# Side-chain replacements in a minibinder for a PadR family regulator

How can a small helical protein cover a surface where arginines and lysines lie among acidic, aromatic and very small residues? Burying a charge costs hydration energy unless a partner compensates, while nonpolar groups need a close fit. This is the problem posed by our target, a bacterial transcriptional regulator of the PadR family.

Target sequence: MPKGESLGEFEHLVLLAVLRLGPDSYGMRVRREIAERTGRDVTIGAVYATLDRLAAKGLVTSTLSDPTPERGGRAKRSFRLTGAGSEALNRAQHDLASMVEGLVIPDPGAAR

Starting minibinder, 73 residues: SNDDEDDDFFTALPLAFIEFARRHPRGPTRREIKRFIREFDRRSDRPERLTQQEVNLLASAYLAVAAELRAAA

In silico complex, binder last:
Amino acid sequence: MPKGESLGEFEHLVLLAVLRLGPDSYGMRVRREIAERTGRDVTIGAVYATLDRLAAKGLVTSTLSDPTPERGGRAKRSFRLTGAGSEALNRAQHDLASMVEGLVIPDPGAAR
Amino acid sequence: SNDDEDDDFFTALPLAFIEFARRHPRGPTRREIKRFIREFDRRSDRPERLTQQEVNLLASAYLAVAAELRAAA
Repeated sequence: MPKGESLGEFEHLVLLAVLRLGPDSYGMRVRREIAERTGRDVTIGAVYATLDRLAAKGLVTSTLSDPTPERGGRAKRSFRLTGAGSEALNRAQHDLASMVEGLVIPDPGAAR
Repeated sequence: SNDDEDDDFFTALPLAFIEFARRHPRGPTRREIKRFIREFDRRSDRPERLTQQEVNLLASAYLAVAAELRAAA
């Protein structure tokens, strides 16, 4: 794990999506999960680039699934958090919770 | 479907990159990686081309992949 490096915002969202999807964590499903939950429109290439970077950092692993008729007979990469990935995600969530404690984020315009 | 084509493309790309990176014992440069990605994309049967943003993000990721391959060697 790179020392001193924290999760980027998008890496954080991608790890959460992988966790939510479990064994169905293919890149298109990860993209769809983020888009549906956040309203962000991100490209499939950005998602796969982020997954490949997370894998290089040891925060996820991937496996090739066996071809099935449902997937057109083609192997697909699915992703899982590693122990280091889970630890990084827990740290990020803990740090954010610590900074938010006791705050009320003003509505736009209402803080005036 | 387009989802299957995207998943196939993004499964094949990193495997091809690993082969490419092995031919660069000191590690490929960011520019060499971008050129590799664009050539791979151009030869693909996918209907959509990678955007410049996607190429940039993939290149950053693949610099990290290449560094990991050298550390493991």

None of these binders has been made or assayed; all structures and binding effects are predictions. Each trial modifies the best design so far and is compared with it. Residues belong to the binder unless marked as the target's.

## Trial 1: Thr11→Val, Pro14→Ser, Leu57→Glu

With Val11, Ser14 and Glu57, the variant scores below the start. In helix 1, Val11 adds packing against target Tyr48, and Ser14 hydrogen-bonds to target Asp52 and Arg77. In helix 3, however, Glu57 largely gives up leucine's contact with target Ala46, and hydrogen bonds from Phe10 to target Arg77 and from Glu54 to target Thr43 disappear. The losses may outweigh the gains.

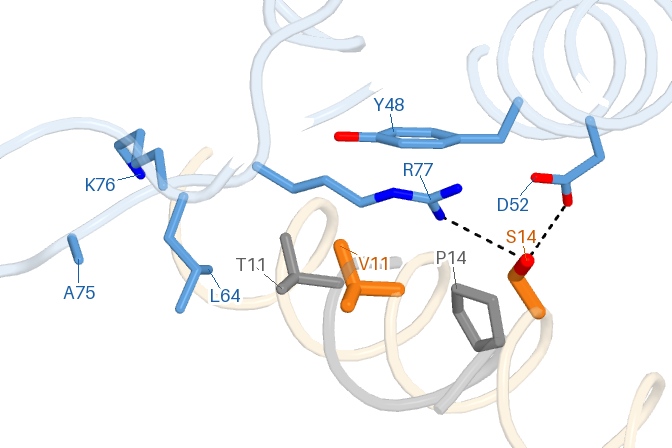
Thr11→Val and Pro14→Ser near target Tyr48, Asp52 and Arg77, with old side chains gray, new ones orange and target residues blue. Each close-up shows one of several predicted models, with close polar atoms joined by dashes; the description keeps to bonds found in a majority of the models.

## Trial 2: Glu68→Val

Valine at position 68 is predicted to bind more tightly. Glutamate only grazes target Ala56 from the end of helix 3, whereas valine packs against it. A nonpolar side chain plausibly suits that methyl group better than a carboxylate does. Val68 is carried forward.

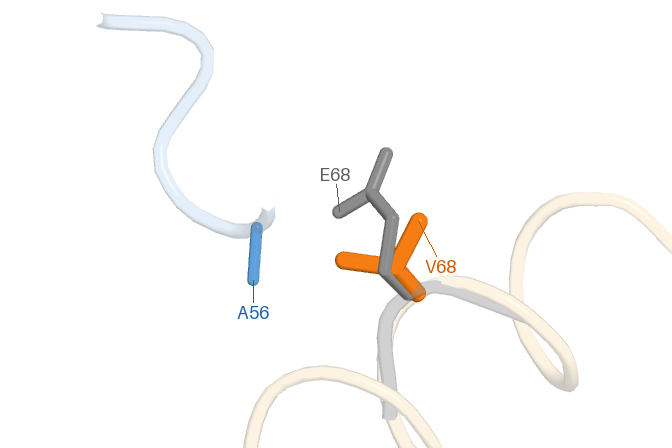
Glu68→Val beside target Ala56.

## Trial 3: Val65→Phe

Phenylalanine at position 65 is computed to be strongly unfavorable. Valine lightly touches target Asp52 and Ala56. The ring only brushes the latter, and Ala61 loses its packing against target Ala49. The added bulk may unseat helix 3, and Val65 stays.

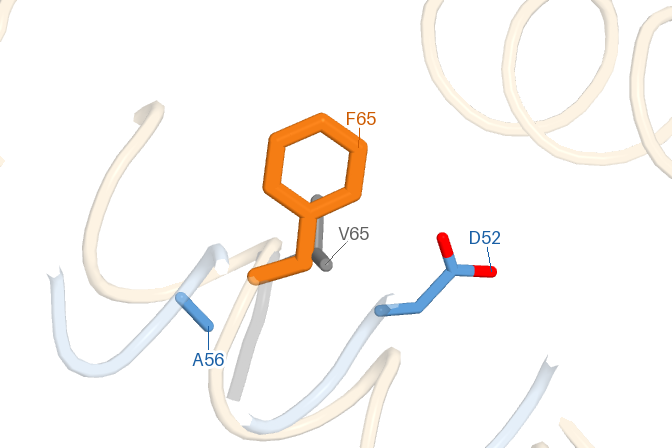
Val65→Phe near target Asp52 and Ala56.

## Trial 4: Phe10→Ile

The Ile10 variant scores far below the best design so far. Phe10 lies against target Ile44, Gly45 and Tyr48, and its backbone hydrogen-bonds to target Arg77. Glycine leaves an open patch on a helix, which a flat ring may cover better than a branched side chain. That remains an inference, since the variant cannot be placed reliably.

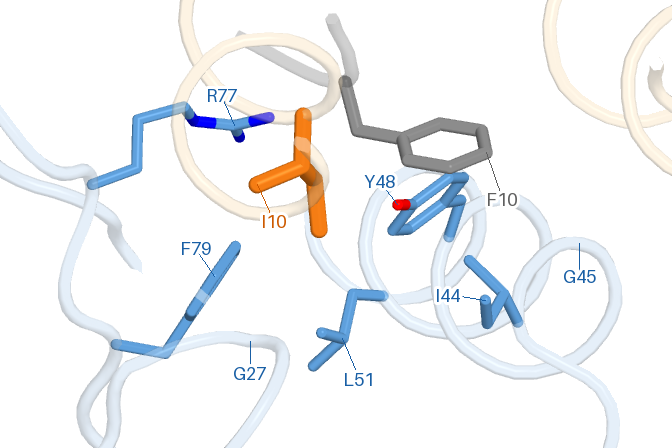
Phe10→Ile among target Ile44, Gly45, Tyr48 and Arg77.

## Trial 5: Asp7→Tyr

Tyrosine at position 7 has a negative predicted effect. Asp7 packs against target Met28 and Lys76, forms a salt bridge with that lysine and hydrogen-bonds to target Tyr48. Tyrosine extends the packing to target Tyr26 but loses both polar interactions, while Asp3 and Asp6 lose packing. A compact carboxylate appears the better match.

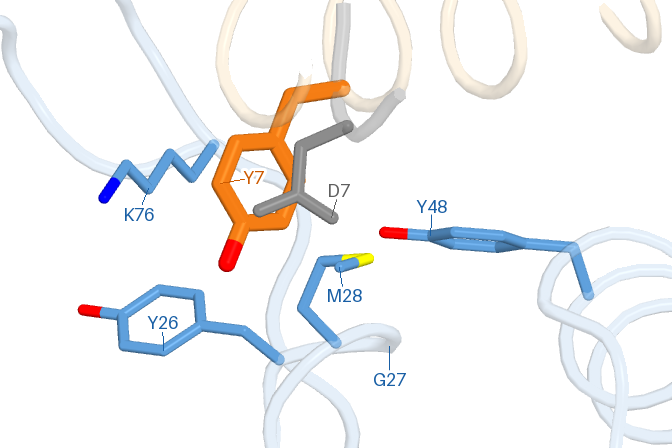
Asp7→Tyr near target Tyr26, Met28, Tyr48 and Lys76.

## Trial 6: Phe10→Ala, Ala61→Glu, Val68→Ala

The combination of Ala10, Glu61 and Ala68 is far inferior by the score. Of phenylalanine's partners, Ala10 keeps only target Tyr48, and Ala68 no longer reaches target Ala56. Glu61 gains a salt bridge with target Arg53, which apparently cannot compensate, though the individual effects are not separated.

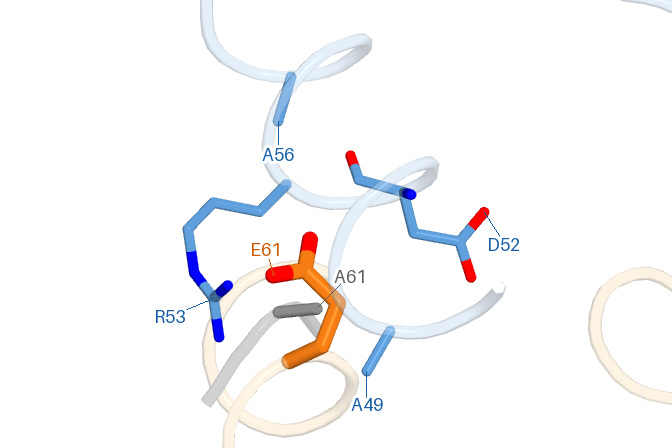
Ala61→Glu near target Ala49, Asp52 and Arg53.

## Trial 7: Phe10→Trp, Glu54→Ala, Ala61→His

With Trp10, Ala54 and His61, binding is predicted to be much weaker. No dependable bound structure emerges. Alanine cannot reproduce Glu54's hydrogen bonds to target Thr43 and the target Gly45 backbone, and the two larger residues may crowd the interface. Any of these could contribute.

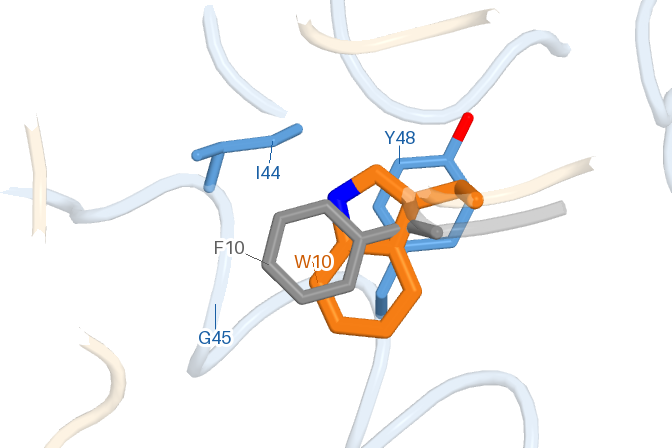
Phe10→Trp beside target Ile44, Gly45 and Tyr48.

## Trial 8: Asp3→Leu, Asp6→Phe, Ala61→Leu

Together, Leu3, Phe6 and Leu61 are computed to be highly unfavorable. The new contacts are uncertain, but leucine cannot keep Asp3's salt bridge with target Arg32. Larger groups may also fit poorly where Asp6 meets target Met28 and Ile44, or where Ala61 meets target Ala49 and Arg53.

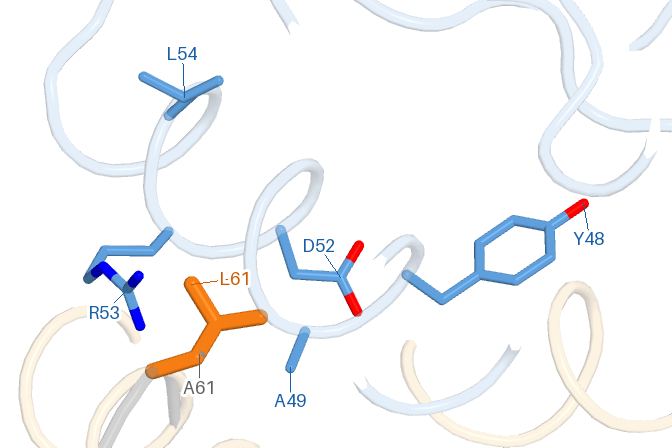
Ala61→Leu, overlaid on the earlier pose, near target Ala49, Asp52 and Arg53.

## Trial 9: Leu57→Phe

The Phe57 variant is inferior by the score. Both side chains rest against target Ala46, so the differences lie elsewhere. Asp6 and Asp7 stop packing against target Met28, and Glu54 loses its hydrogen bond to target Thr43, although Pro14 and Ser60 gain contacts. The ring may shift how the binder sits.

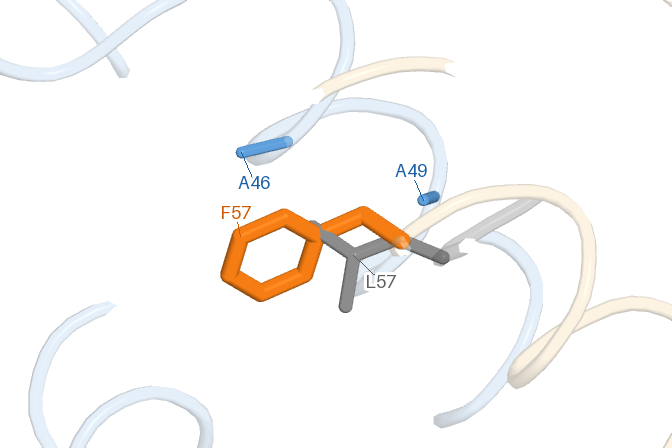
Leu57→Phe near target Ala46 and Ala49.

## Trial 10: Asp8→Asn, Leu58→Gly

With Asn8 and Gly58, the design is predicted to bind more weakly. Neutral asparagine still lies against target Arg74 but gives up the salt bridge. Glycine loses most of leucine's contact with target Ala49, and its flexibility may also destabilize helix 3.

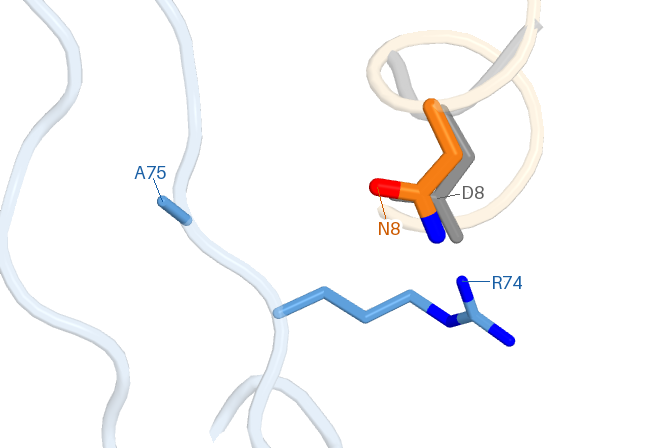
Asp8→Asn beside target Arg74 and Ala75.

## Trial 11: Asp6→Leu, Asp7→Lys, Arg46→Tyr

The predicted effect of Leu6, Lys7 and Tyr46 is strongly negative, and the binding geometry is unresolved. Lysine puts a positive charge where Asp7 pairs with target Lys76, making repulsion a plausible cause. The other positions could also matter, although Arg46, in a loop, only skims target Ile44.

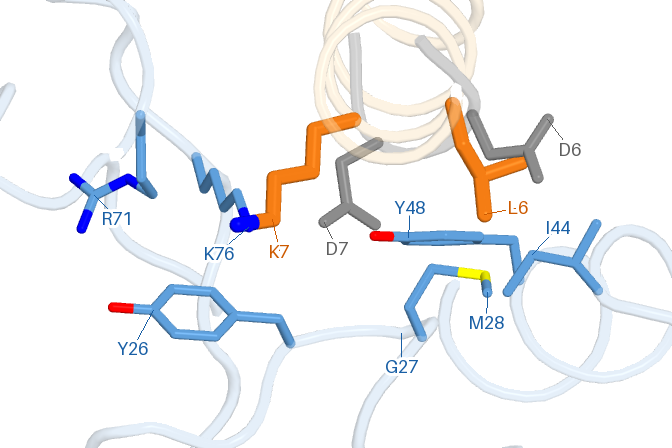
Asp7→Lys and Asp6→Leu, overlaid on the earlier pose, near target Met28, Ile44, Tyr48 and Lys76.

## Trial 12: Phe10→Asp, Tyr62→Asn

The pairing of Asp10 and Asn62 scores far below the best design so far. There is no trustworthy model of its contacts. Two interface rings give way to short polar groups, probably sacrificing both Phe10's packing and Tyr62's hydrogen bond and packing with target Asp52.

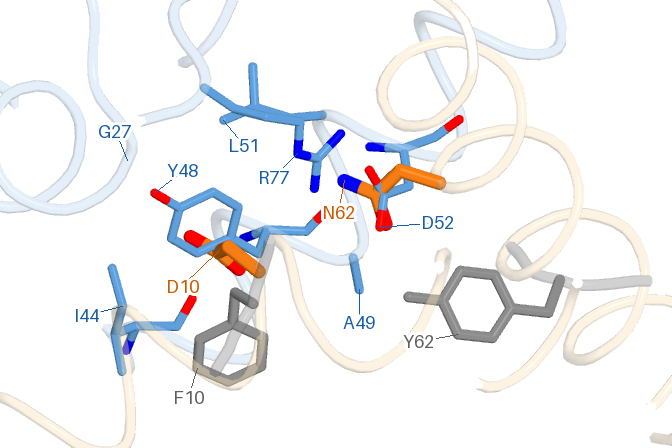
Phe10→Asp and Tyr62→Asn, overlaid on the earlier pose, near target Ile44, Tyr48 and Asp52.

## Trial 13: Asp3→Ser

Serine at position 3 is predicted to bind far more weakly. Asp3 touches target Met28 and pairs with target Arg32, and serine is shorter and uncharged. Losing that salt bridge is a reasonable explanation, though the variant's placement is too uncertain to confirm it.

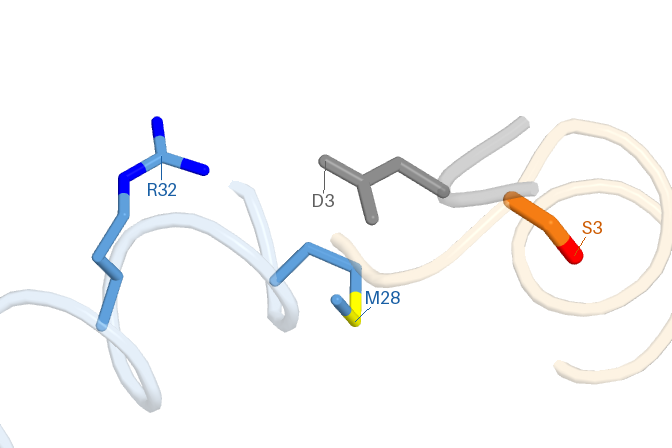
Asp3→Ser, overlaid on the earlier pose, near target Met28 and Arg32.

## Trial 14: Asp8→Lys

Lysine at position 8 leaves the score about unchanged and is not kept. A salt bridge with target Arg74 becomes a close approach of like charges, and Asp7 loses packing against target Met28. The contacts do not explain this tolerance; perhaps water screens the charges.

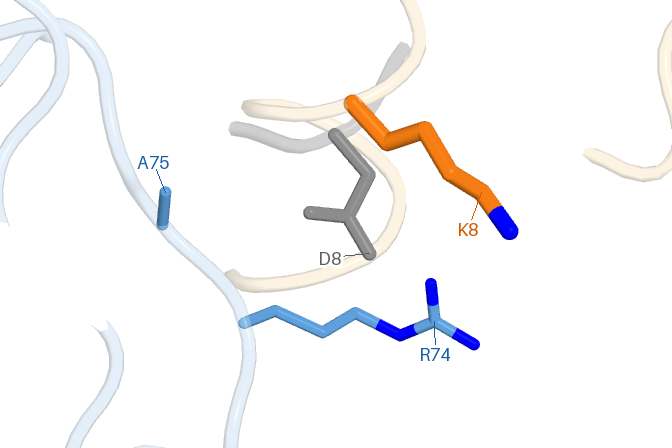
Asp8→Lys beside target Arg74 and Ala75.

## Trial 15: Phe10→Arg

The Arg10 variant is far inferior by the score and yields no reliable complex. A flexible cation is probably a poor substitute for a ring against target Ile44, Gly45 and Tyr48, especially with target Arg77 nearby.

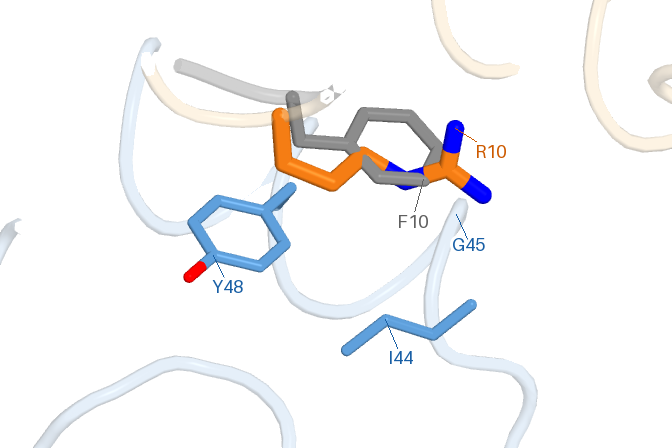
Phe10→Arg beside target Ile44, Gly45 and Tyr48.

## Trial 16: Asp6→Thr, Asp45→Gly, Ala64→Leu

With Thr6, Gly45 and Leu64, the variant scores above the best design so far. Threonine preserves the packing against target Met28 and Ile44, while loop position 45 has no lasting target contact before or after. Leu64 settles against target Ala56, which alanine scarcely reaches, and Val68 loses its contact there. Leucine may cover this patch better, but its contribution is not isolated. All three replacements are carried forward.

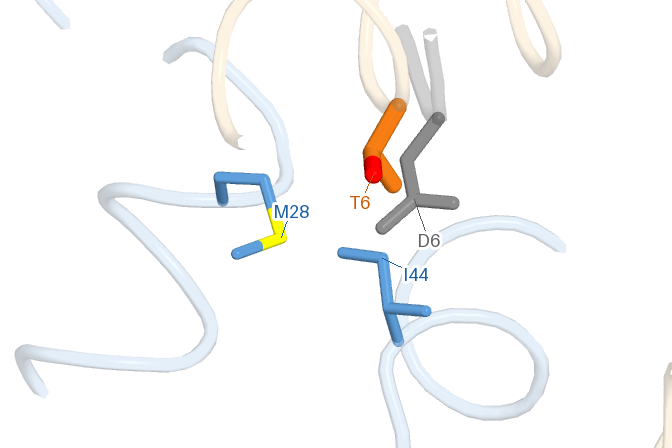
Asp6→Thr near target Met28 and Ile44.

## Trial 17: Ala12→Arg, Val65→Ile

Arg12 and Ile65 together are computed to be favorable. Ala12 has no steady partner, whereas arginine hydrogen-bonds to the backbone of target Gly73. Ile65, like valine, only grazes target Asp52 and Ala56. Asp8 gains a hydrogen bond to the target Ala75 backbone, while Asp7 loses its salt bridge with target Lys76. Closer engagement of this target loop may explain the gain, though neither replacement is tested alone. Both are kept.

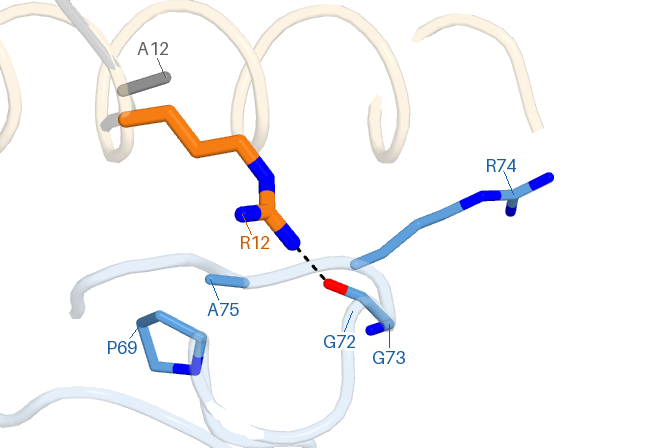
Ala12→Arg near target Gly72, Gly73, Arg74 and Ala75.

## The resulting design

The best design overall comes from trial 17 and scores far above the start. It carries Asp6→Thr, Ala12→Arg, Asp45→Gly, Ala64→Leu, Val65→Ile and Glu68→Val, and its interface is modelled with confidence.

Final sequence: SNDDETDDFFTRLPLAFIEFARRHPRGPTRREIKRFIREFDRRSGRPERLTQQEVNLLASAYLLIAAVLRAAA

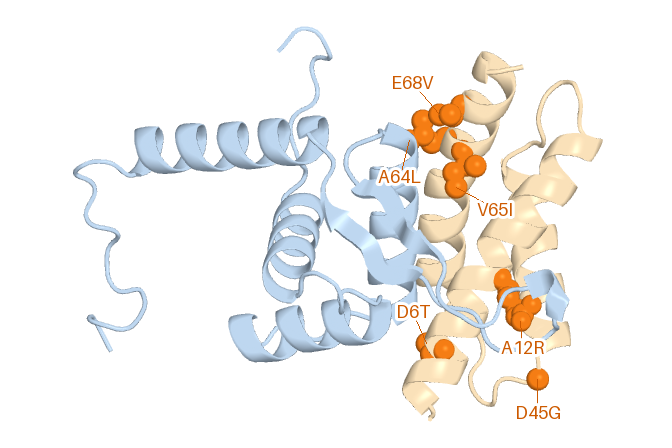
The final complex, with the target pale blue, the binder pale orange and side chains that differ from the start as orange spheres.

## What this target wants from a binder

On helix 1, the predictions favor phenylalanine at position 10, against target Ile44, Gly45 and Tyr48. They also favor aspartate at position 3, facing target Arg32, and at position 7, facing target Met28, Tyr48 and Lys76. Charge appears to matter less at position 8. Threonine at 6 and a long hydrogen-bond donor at 12 each belong to a favorable combination.

On helix 3, the preferred models cover target Ala46, Ala49 and Ala56 with aliphatic side chains: Leu57, Leu58, a small Ala61, and Leu64 or Val68. Glu54 and Tyr62 supply hydrogen bonds to target Thr43 and Asp52, respectively.

The predictions argue against replacing Phe10 or Asp3, and against aromatic rings at positions 7, 57 and 65. Enlarging Ala61 or shortening Glu54, Leu58 or Tyr62 also looks risky, although that evidence comes only from combined replacements.